# Mutating a minibinder against UPF0248 protein AYL30_005480

The target was UPF0248 protein AYL30_005480 from Candidatus Bathyarchaeota.

Target sequence: MPKKPRSREIIEQILWDKRFKAEDYILSYVHRGAVGERRNIPLNRILNVKHSWISFIDEEGVESRIPLHRVVEIRNVKTGRRVWAKASA

Starting binder sequence: SPPEEELRRLYEFFRMMRRSRRFRRGLRVLREARARGLSDEEAFEEAKRAAERGAGAFILLERFYRKSGEVSFEEMLRAAEEVERERARAQ

Co-folded model of the target and the binder:
């Protein structure tokens, strides 16, 4: 049995598998250290996916990067289903 | 249908980018390059250069355009113009 998939694997599946529509999914991450301060990006703004980080464009089209360990949730916005969530400590 | 759904996604992308000066500049260059008869690839390259740090938006737009196959270059440009008109009316 495979272990719980990593957030990267879920992101890659949504981006590259034609059965998924990236714009239907939102990724939530912790911004700038404060617990509880989250930002959301639609997966259709993700530019690169690497081993330990992802990049996305902001509203100016400028690339920003975040480490994958800051990703806390991936959710389908049409159904409300969380397709991935970080385990709580 | 596929063409209608692809256009809806394109409108959503243009609405997301509608306030970006870098995106607007790149879009103007993309439109002008097409009017000069440049290939799709050449037009996207010029737009990326014009957008400078905003080039990522055109990388994603080109990826969408090539993956779609259902939306013509001209339909893409018309969608961008329509979103620009929406923004102008909202002032």
């Amino acid at each position: 049995m495979p272990k719980k998939p990593r957030s990267r694997e879920i992101i890659e599946q949504i981006l590259w598998d034609k059965r998924f529509k990236a714009e239907d999914y939102i990724l939530s991450y912790v911004h700038r250290g404060a617990v509880g301060e989250r930002r959301n990006i639609p997966l259709n703004r993700i530019l690169n996916v690497k081993h330990s980080w992802i990049s996305f464009i902001d509203e100016e089209g400028v690339e920003s990067r975040i480490p994958l360990h800051r990703v806390v949730e991936i959710r389908n916005v049409k159904t409300g289903r969380r397709v991935w969530a970080k385990a709580s400590a | 249908s596929p063409p209608e759904e692809e256009l809806r996604r394109l409108y959503e992308f243009f609405r997301m980018m509608r306030r970006s000066r870098r995106f607007r500049r790149g879009l103007r260059v993309l439109r002008e390059a097409r009017a000069r008869g440049l290939s799709d690839e050449e037009a996207f390259e010029e737009a990326k250069r014009a957008a400078e740090r905003g080039a990522g938006a055109f990388i994603l737009l080109e990826r969408f355009y090539r993956k779609s196959g259902e939306v013509s270059f001209e339909e893409m440009l018309r969608a961008a113009e329509e979103v620009e008109r929406e923004r102008a009316r909202a002032q």

All structures and binding changes described here were computed predictions, not laboratory observations.

## Step 1: R9M and G56L

Binder R9, in helix 1, lay against target K21 and E23 and formed a salt bridge with the latter. Binder G56, in helix 4, only grazed target L47, I57 and G61. Introducing R9M and G56L sharply decreased the predicted affinity.

The variant had no reliable bound arrangement and was dropped. Methionine could not keep the salt bridge, and leucine may have been too bulky for the glycine's space, but the two effects could not be separated.

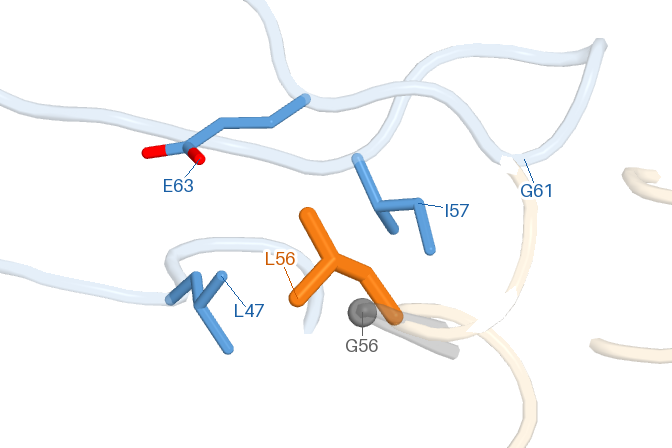
G56L beside target L47, I57, G61 and E63, with the old residue in gray, the new side chain in orange and target residues in blue. Each close-up shows one of several predicted models, with close polar atoms joined by dashes; the text goes by what most predictions agree on, which may be fewer bonds.

## Step 2: A57V

Binder A57, in helix 4, made glancing contact with target I57 and G61. I'd call A57V a loser for predicted binding, so the starting design remained the parent, the best design so far.

Valine pressed against target G61. Binder K67 gained hydrogen bonds to the target backbone at I14 and F20, while binder S20 came off target E60. The branched side chain may have wedged apart surfaces that needed to sit close together.

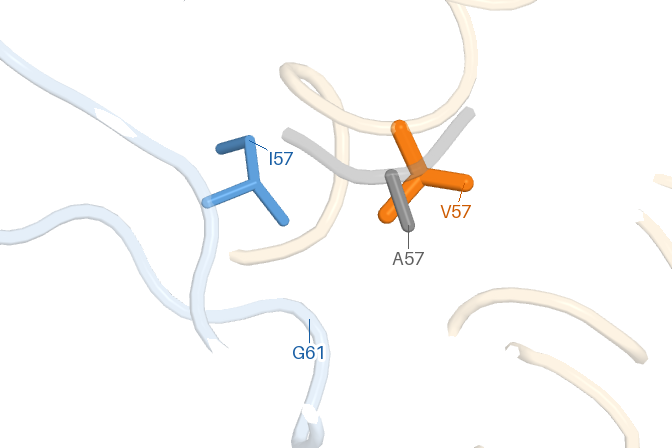
A57V with target I57 and G61.

## Step 3: L60I

Binder L60, in helix 4, nestled among target R45, L47 and I57. The L60I variant was expected to bind about as well as the parent, and it was not kept.

Isoleucine touched the same residues, as might be expected of an equally large hydrophobic side chain. Binder K67 gained a hydrogen bond to the backbone of target I14, but binder R53 left target V62, and binder R63 lost its hydrogen bond to the backbone of target L47. These shifts may have roughly cancelled.

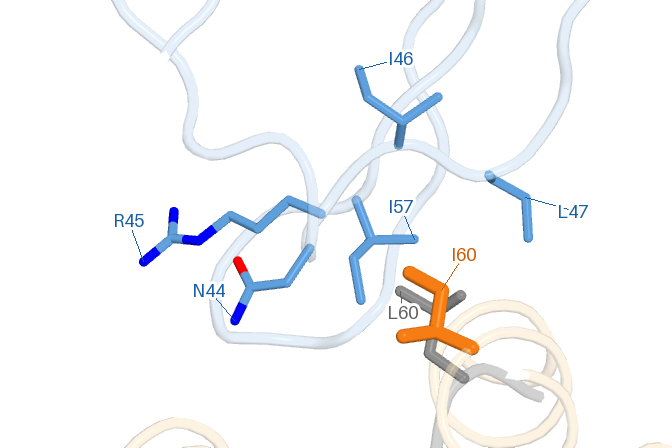
L60I with target N44, R45, I46, L47 and I57.

## Step 4: Y11L and E62K

Neither binder Y11, in helix 1, nor binder E62, in helix 4, had a lasting contact with the target. Introducing Y11L and E62K increased the predicted affinity, and this variant became the parent.

The new residues also stayed off the target, although binder F64 now rested against target N44. The benefit was probably indirect, perhaps through helix packing or the binder's charge distribution. Neither mutation was tried alone, so the credit belonged to the pair.

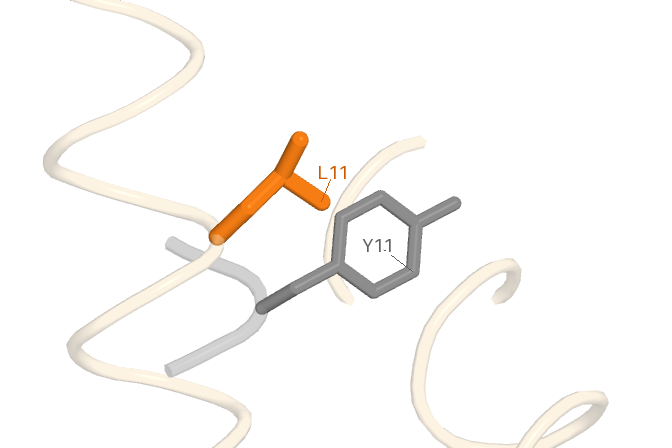
Y11L, with no target residue near enough to draw.

## Step 5: R53F and R63N

Binder R53, in a loop, leaned on target V62, and binder R63, in helix 4, hydrogen-bonded to the backbone of target L47. I'd call R53F with R63N a heavy loser for predicted binding, and the parent stayed.

No dependable complex emerged. Asparagine may have been too short to reach the target backbone, and phenylalanine put a rigid ring in place of a flexible, charged chain. Either or both could have done the damage.

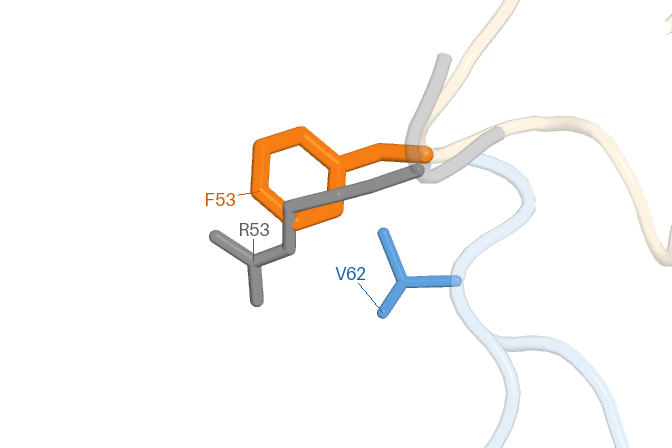
R53F near target V62, with the variant laid onto the earlier design's pose.

## Step 6: G54A

Binder G54, in the loop before helix 4, skimmed target E60, G61 and V62. The G54A variant was predicted to bind more tightly than the parent, and it was carried forward.

Alanine settled against target G61. Binder R9 gained contact with target K21, binder K67 met target K18, and binder R63 hydrogen-bonded to the backbone of target I46, though binder R22 lost its salt bridge to target E60. Glycine leaves its backbone exposed, so a methyl group plausibly filled a small gap over target G61. It may also have stiffened the binder's loop.

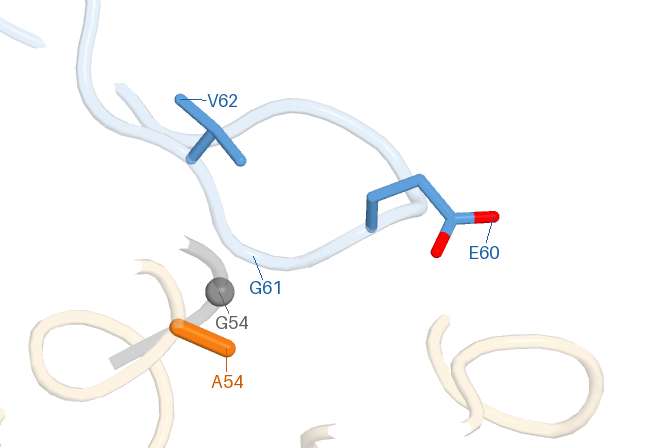
G54A with target E60, G61 and V62.

## Step 7: A54S and L60F

Binder A54 sat on target G61, while binder L60 lay among target R45, L47 and I57. Introducing A54S and L60F greatly decreased the computed affinity, and both were discarded.

Serine kept the contact with target G61 and hydrogen-bonded to the backbone of target E60, and phenylalanine additionally reached target N44. Binder G56 and A57 even formed backbone hydrogen bonds with target G61. However, binder F64 lost target N44, and binder E5 and R9 lost interactions with target K21. The larger ring may have shifted the binder, or burying serine's hydroxyl may have cost more than it returned.

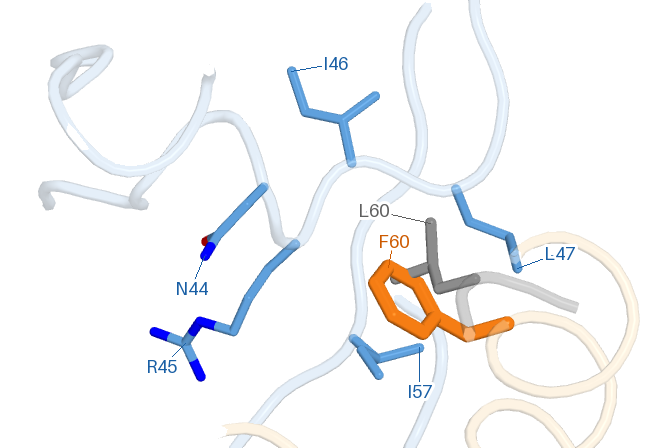
L60F with target N44, R45, I46, L47 and I57.

## Step 8: K67P

Binder K67, in helix 4, hydrogen-bonded to the backbone of target L15, lay against target K18 and bonded to that lysine through its own backbone. I'd call K67P a major loser for modelled binding, and it was not kept.

Proline made no lasting target contact, and binder F64 came away from target N44. Proline lacks both lysine's reach and the backbone NH that a helix relies on, so it probably removed an anchor and distorted the helix as well.

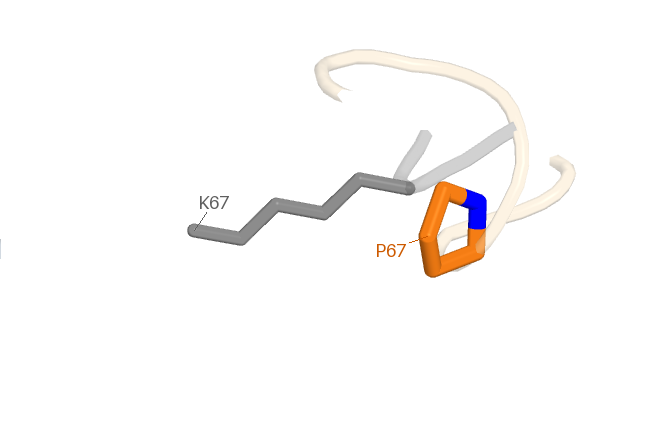
K67P, with the old binder laid onto the new pose and no target residue close enough to draw.

## Step 9: L60I

Binder L60 still touched target R45, L47 and I57, now in a parent carrying Y11L, G54A and E62K. The L60I variant was expected to bind more tightly than this parent, and it took its place.

Isoleucine kept the same partners, but the salt bridges of helix 1 rearranged. Binder E5 switched from target K21 to K78, binder E6 picked up target K21, and binder R9 moved from target E23 to D24. Binder E12 also no longer sat near the like charge of target E23. Since the same mutation was neutral in step 3, its benefit seemingly depended on the mutations acquired in between, perhaps through a small change in how the binder sat.

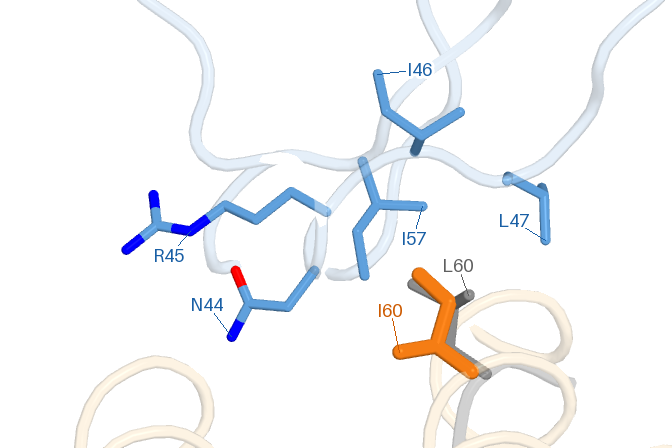
L60I among target N44, R45, I46, L47 and I57.

## Step 10: E12A and K48R

Binder E12, in helix 1, and binder K48, in helix 3, had no consistent partners on the target. Introducing E12A and K48R cut the predicted affinity severely, leaving the parent in place.

Neither replacement engaged the target. Binder F64 gained contact with target N44, but binder E5 lost its salt bridge to target K78, and binder R9 slipped from target D24 back to E23. This suggested an indirect disturbance of helix 1, without showing which mutation caused it.

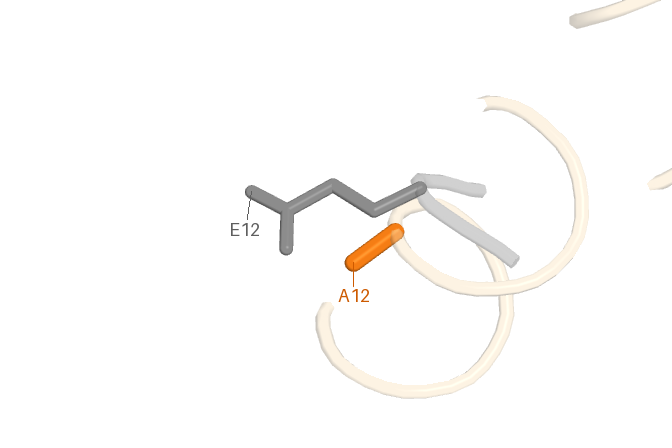
E12A, with no target residue within drawing distance.

## Step 11: E12A

This step changed only binder E12, which held no steady contact with the target. I'd call E12A a big loser for predicted binding even without K48R, and it was dropped.

Alanine also stayed off the target. Binder E5 went back from target K78 to K21, binder E6 lost its bridge to target K21, and binder R9 returned from target D24 to E23. The glutamate may have helped orient nearby charged side chains on its own helix, R9 among them.

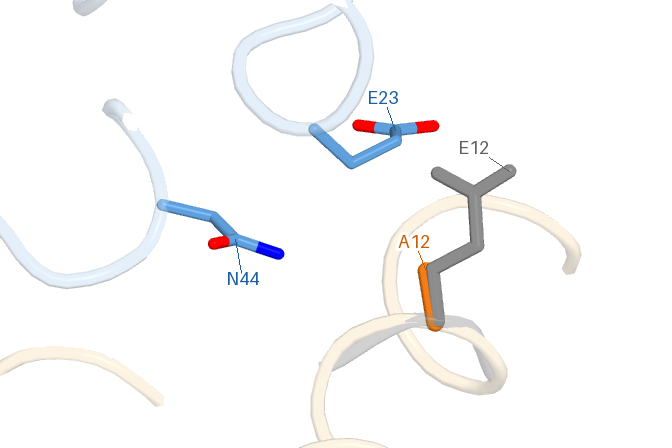
E12A near target E23 and N44, with the old binder laid onto the new pose.

## Step 12: P3K

Binder P3 sat at the start of helix 1 without a regular target partner. The P3K variant was predicted to bind far less tightly than the parent and was set aside.

Lysine found no partner either. Binder I60 and F64 gained contacts with target I46 and N44, respectively, but binder F13 left target I57 and binder E5 lost its bridge to target K78. Proline often suits the first turn of a helix, so it may have helped position this one.

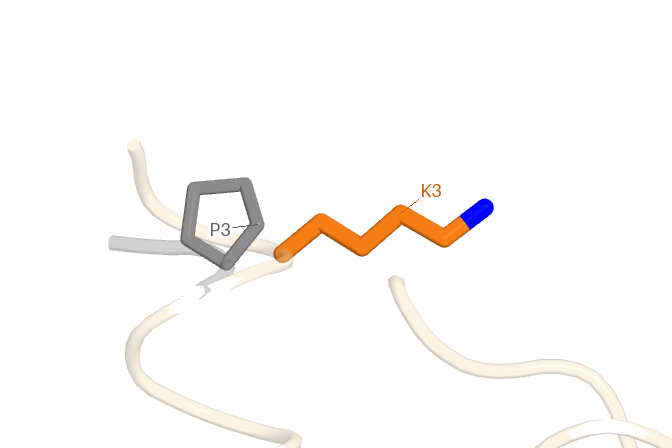
P3K, with no target residue close enough to show.

## Step 13: E52G and R87Y

Binder E52, in the loop before helix 4, and binder R87, in helix 5, both lacked stable target contacts. Introducing E52G and R87Y decreased the modelled affinity, so the parent was retained.

The replacements made no lasting contacts, and binder F13 lost its hold on target I57. A change in the binder's own shape or flexibility was possible, but the contacts offered little explanation.

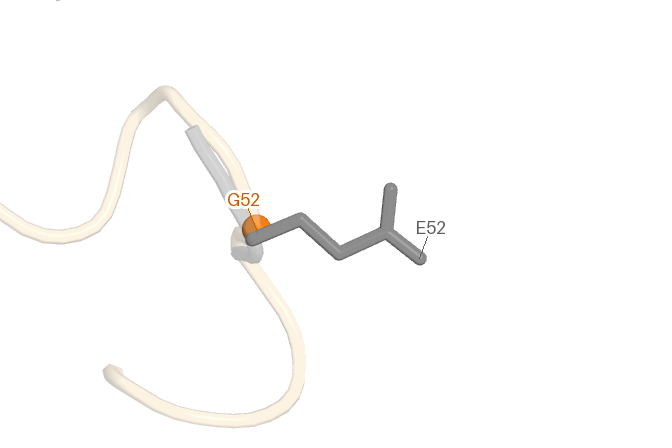
E52G, with no target residue near enough to appear.

## Step 14: E52G

Here binder E52, the loop residue with no steady target partner, was mutated alone. I'd call E52G a severe loser for predicted binding, and it was not carried forward.

Glycine stayed off the target, while binder A54 gained contact with target G61 and binder R63 came off target L15. Glycine may have loosened the loop leading into helix 4. The milder loss in step 13 hinted that R87Y partly compensated, although it was never tested alone.

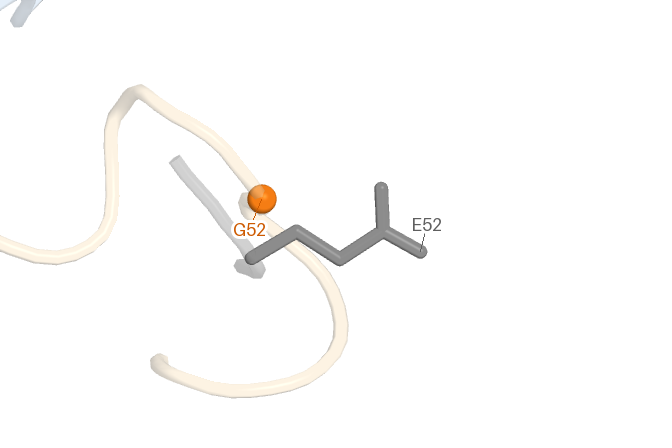
E52G, again with no target residue close enough to draw.

## Step 15: I60S

Binder I60 filled the patch formed by target R45, L47 and I57. The I60S variant was expected to bind far more weakly than the parent and was discarded.

The binder could no longer be placed on the target with confidence. Small, polar serine probably could not cover the leucine, the isoleucine and the hydrocarbon stem of the arginine, which pointed to binder position 60 as a hydrophobic anchor.

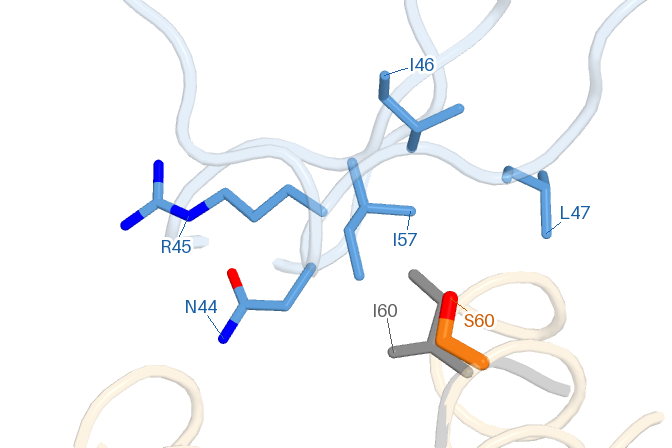
I60S with target N44, R45, I46, L47 and I57.

## Step 16: A57T

In this parent, binder A57 just brushed target I57. Introducing A57T strongly decreased the predicted affinity, so alanine stayed.

Threonine pressed on target I57 and G61. The salt bridges from binder E5, E6 and R9 to target K78, K21 and D24, respectively, disappeared, although R9 regained target E23. Binder R8 and E12 also approached like charges on the target. Threonine, like valine in step 2, branches close to the backbone, so crowding was the likely shared problem.

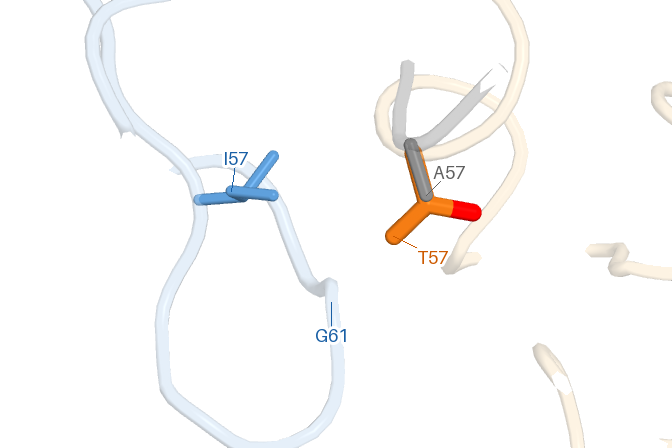
A57T with target I57 and G61.

## Step 17: M16L and R53K

Binder M16, in helix 1, rested on target R45, while binder R53 by now only grazed target G61. I'd call M16L with R53K a big loser for predicted binding, and the parent stood.

Leucine still touched target R45, and lysine skimmed target G61, V62 and E63. Binder E6 lost its bridge to target K21, and binder R9 traded target D24 for E23. The local contacts did not explain so large a loss, and neither mutation could be blamed separately.

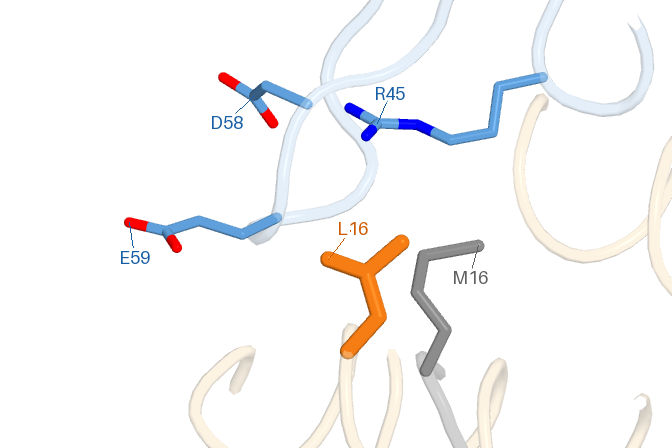
M16L with target R45, D58 and E59.

## The final design

The best design was the parent from step 9, carrying Y11L, G54A, L60I and E62K. It was predicted to bind far better than the starting binder, with a confidently modelled interface.

Final binder sequence: SPPEEELRRLLEFFRMMRRSRRFRRGLRVLREARARGLSDEEAFEEAKRAAERAAGAFIILKRFYRKSGEVSFEEMLRAAEEVERERARAQ

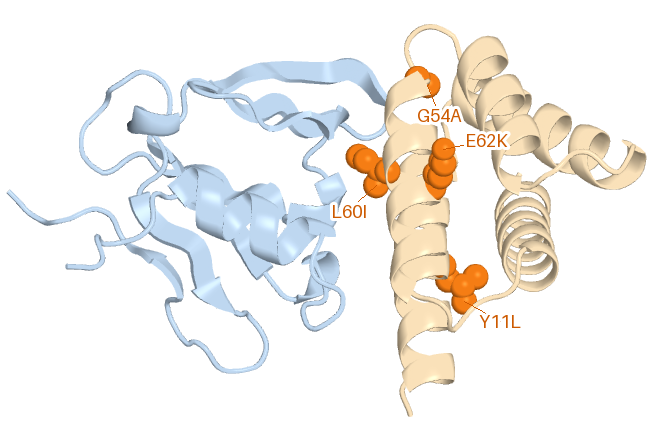
The whole final complex, with the target in pale blue, the binder in pale orange and the side chains that differ from the start as orange spheres.

## What this target wants from a binder

The predictions favored hydrophobic cover over target R45, L47 and I57, centered on binder position 60 and supported by F13, M16 and I59. Position 60 suited a medium aliphatic side chain. Isoleucine matched or beat leucine depending on the background, whereas serine fared very badly.

Near target G61, the predictions favored small residues, with alanine at binder positions 54 and 57. Further along helix 4, they favored long hydrogen-bond donors: binder R63 reached the backbone of target I46, and binder K67 reached that of target I14, L15, D17 and F20. On helix 1, the preferred arrangement paired binder E5, E6 and R9 with target K78, K21 and D24, respectively.

The predictions argued against valine or threonine at binder position 57 and proline at 67, and extra contacts alone were no sign of improvement. Binder positions off the interface mattered too: the predictions favored L11 and K62 together, and keeping P3, E12 and E52.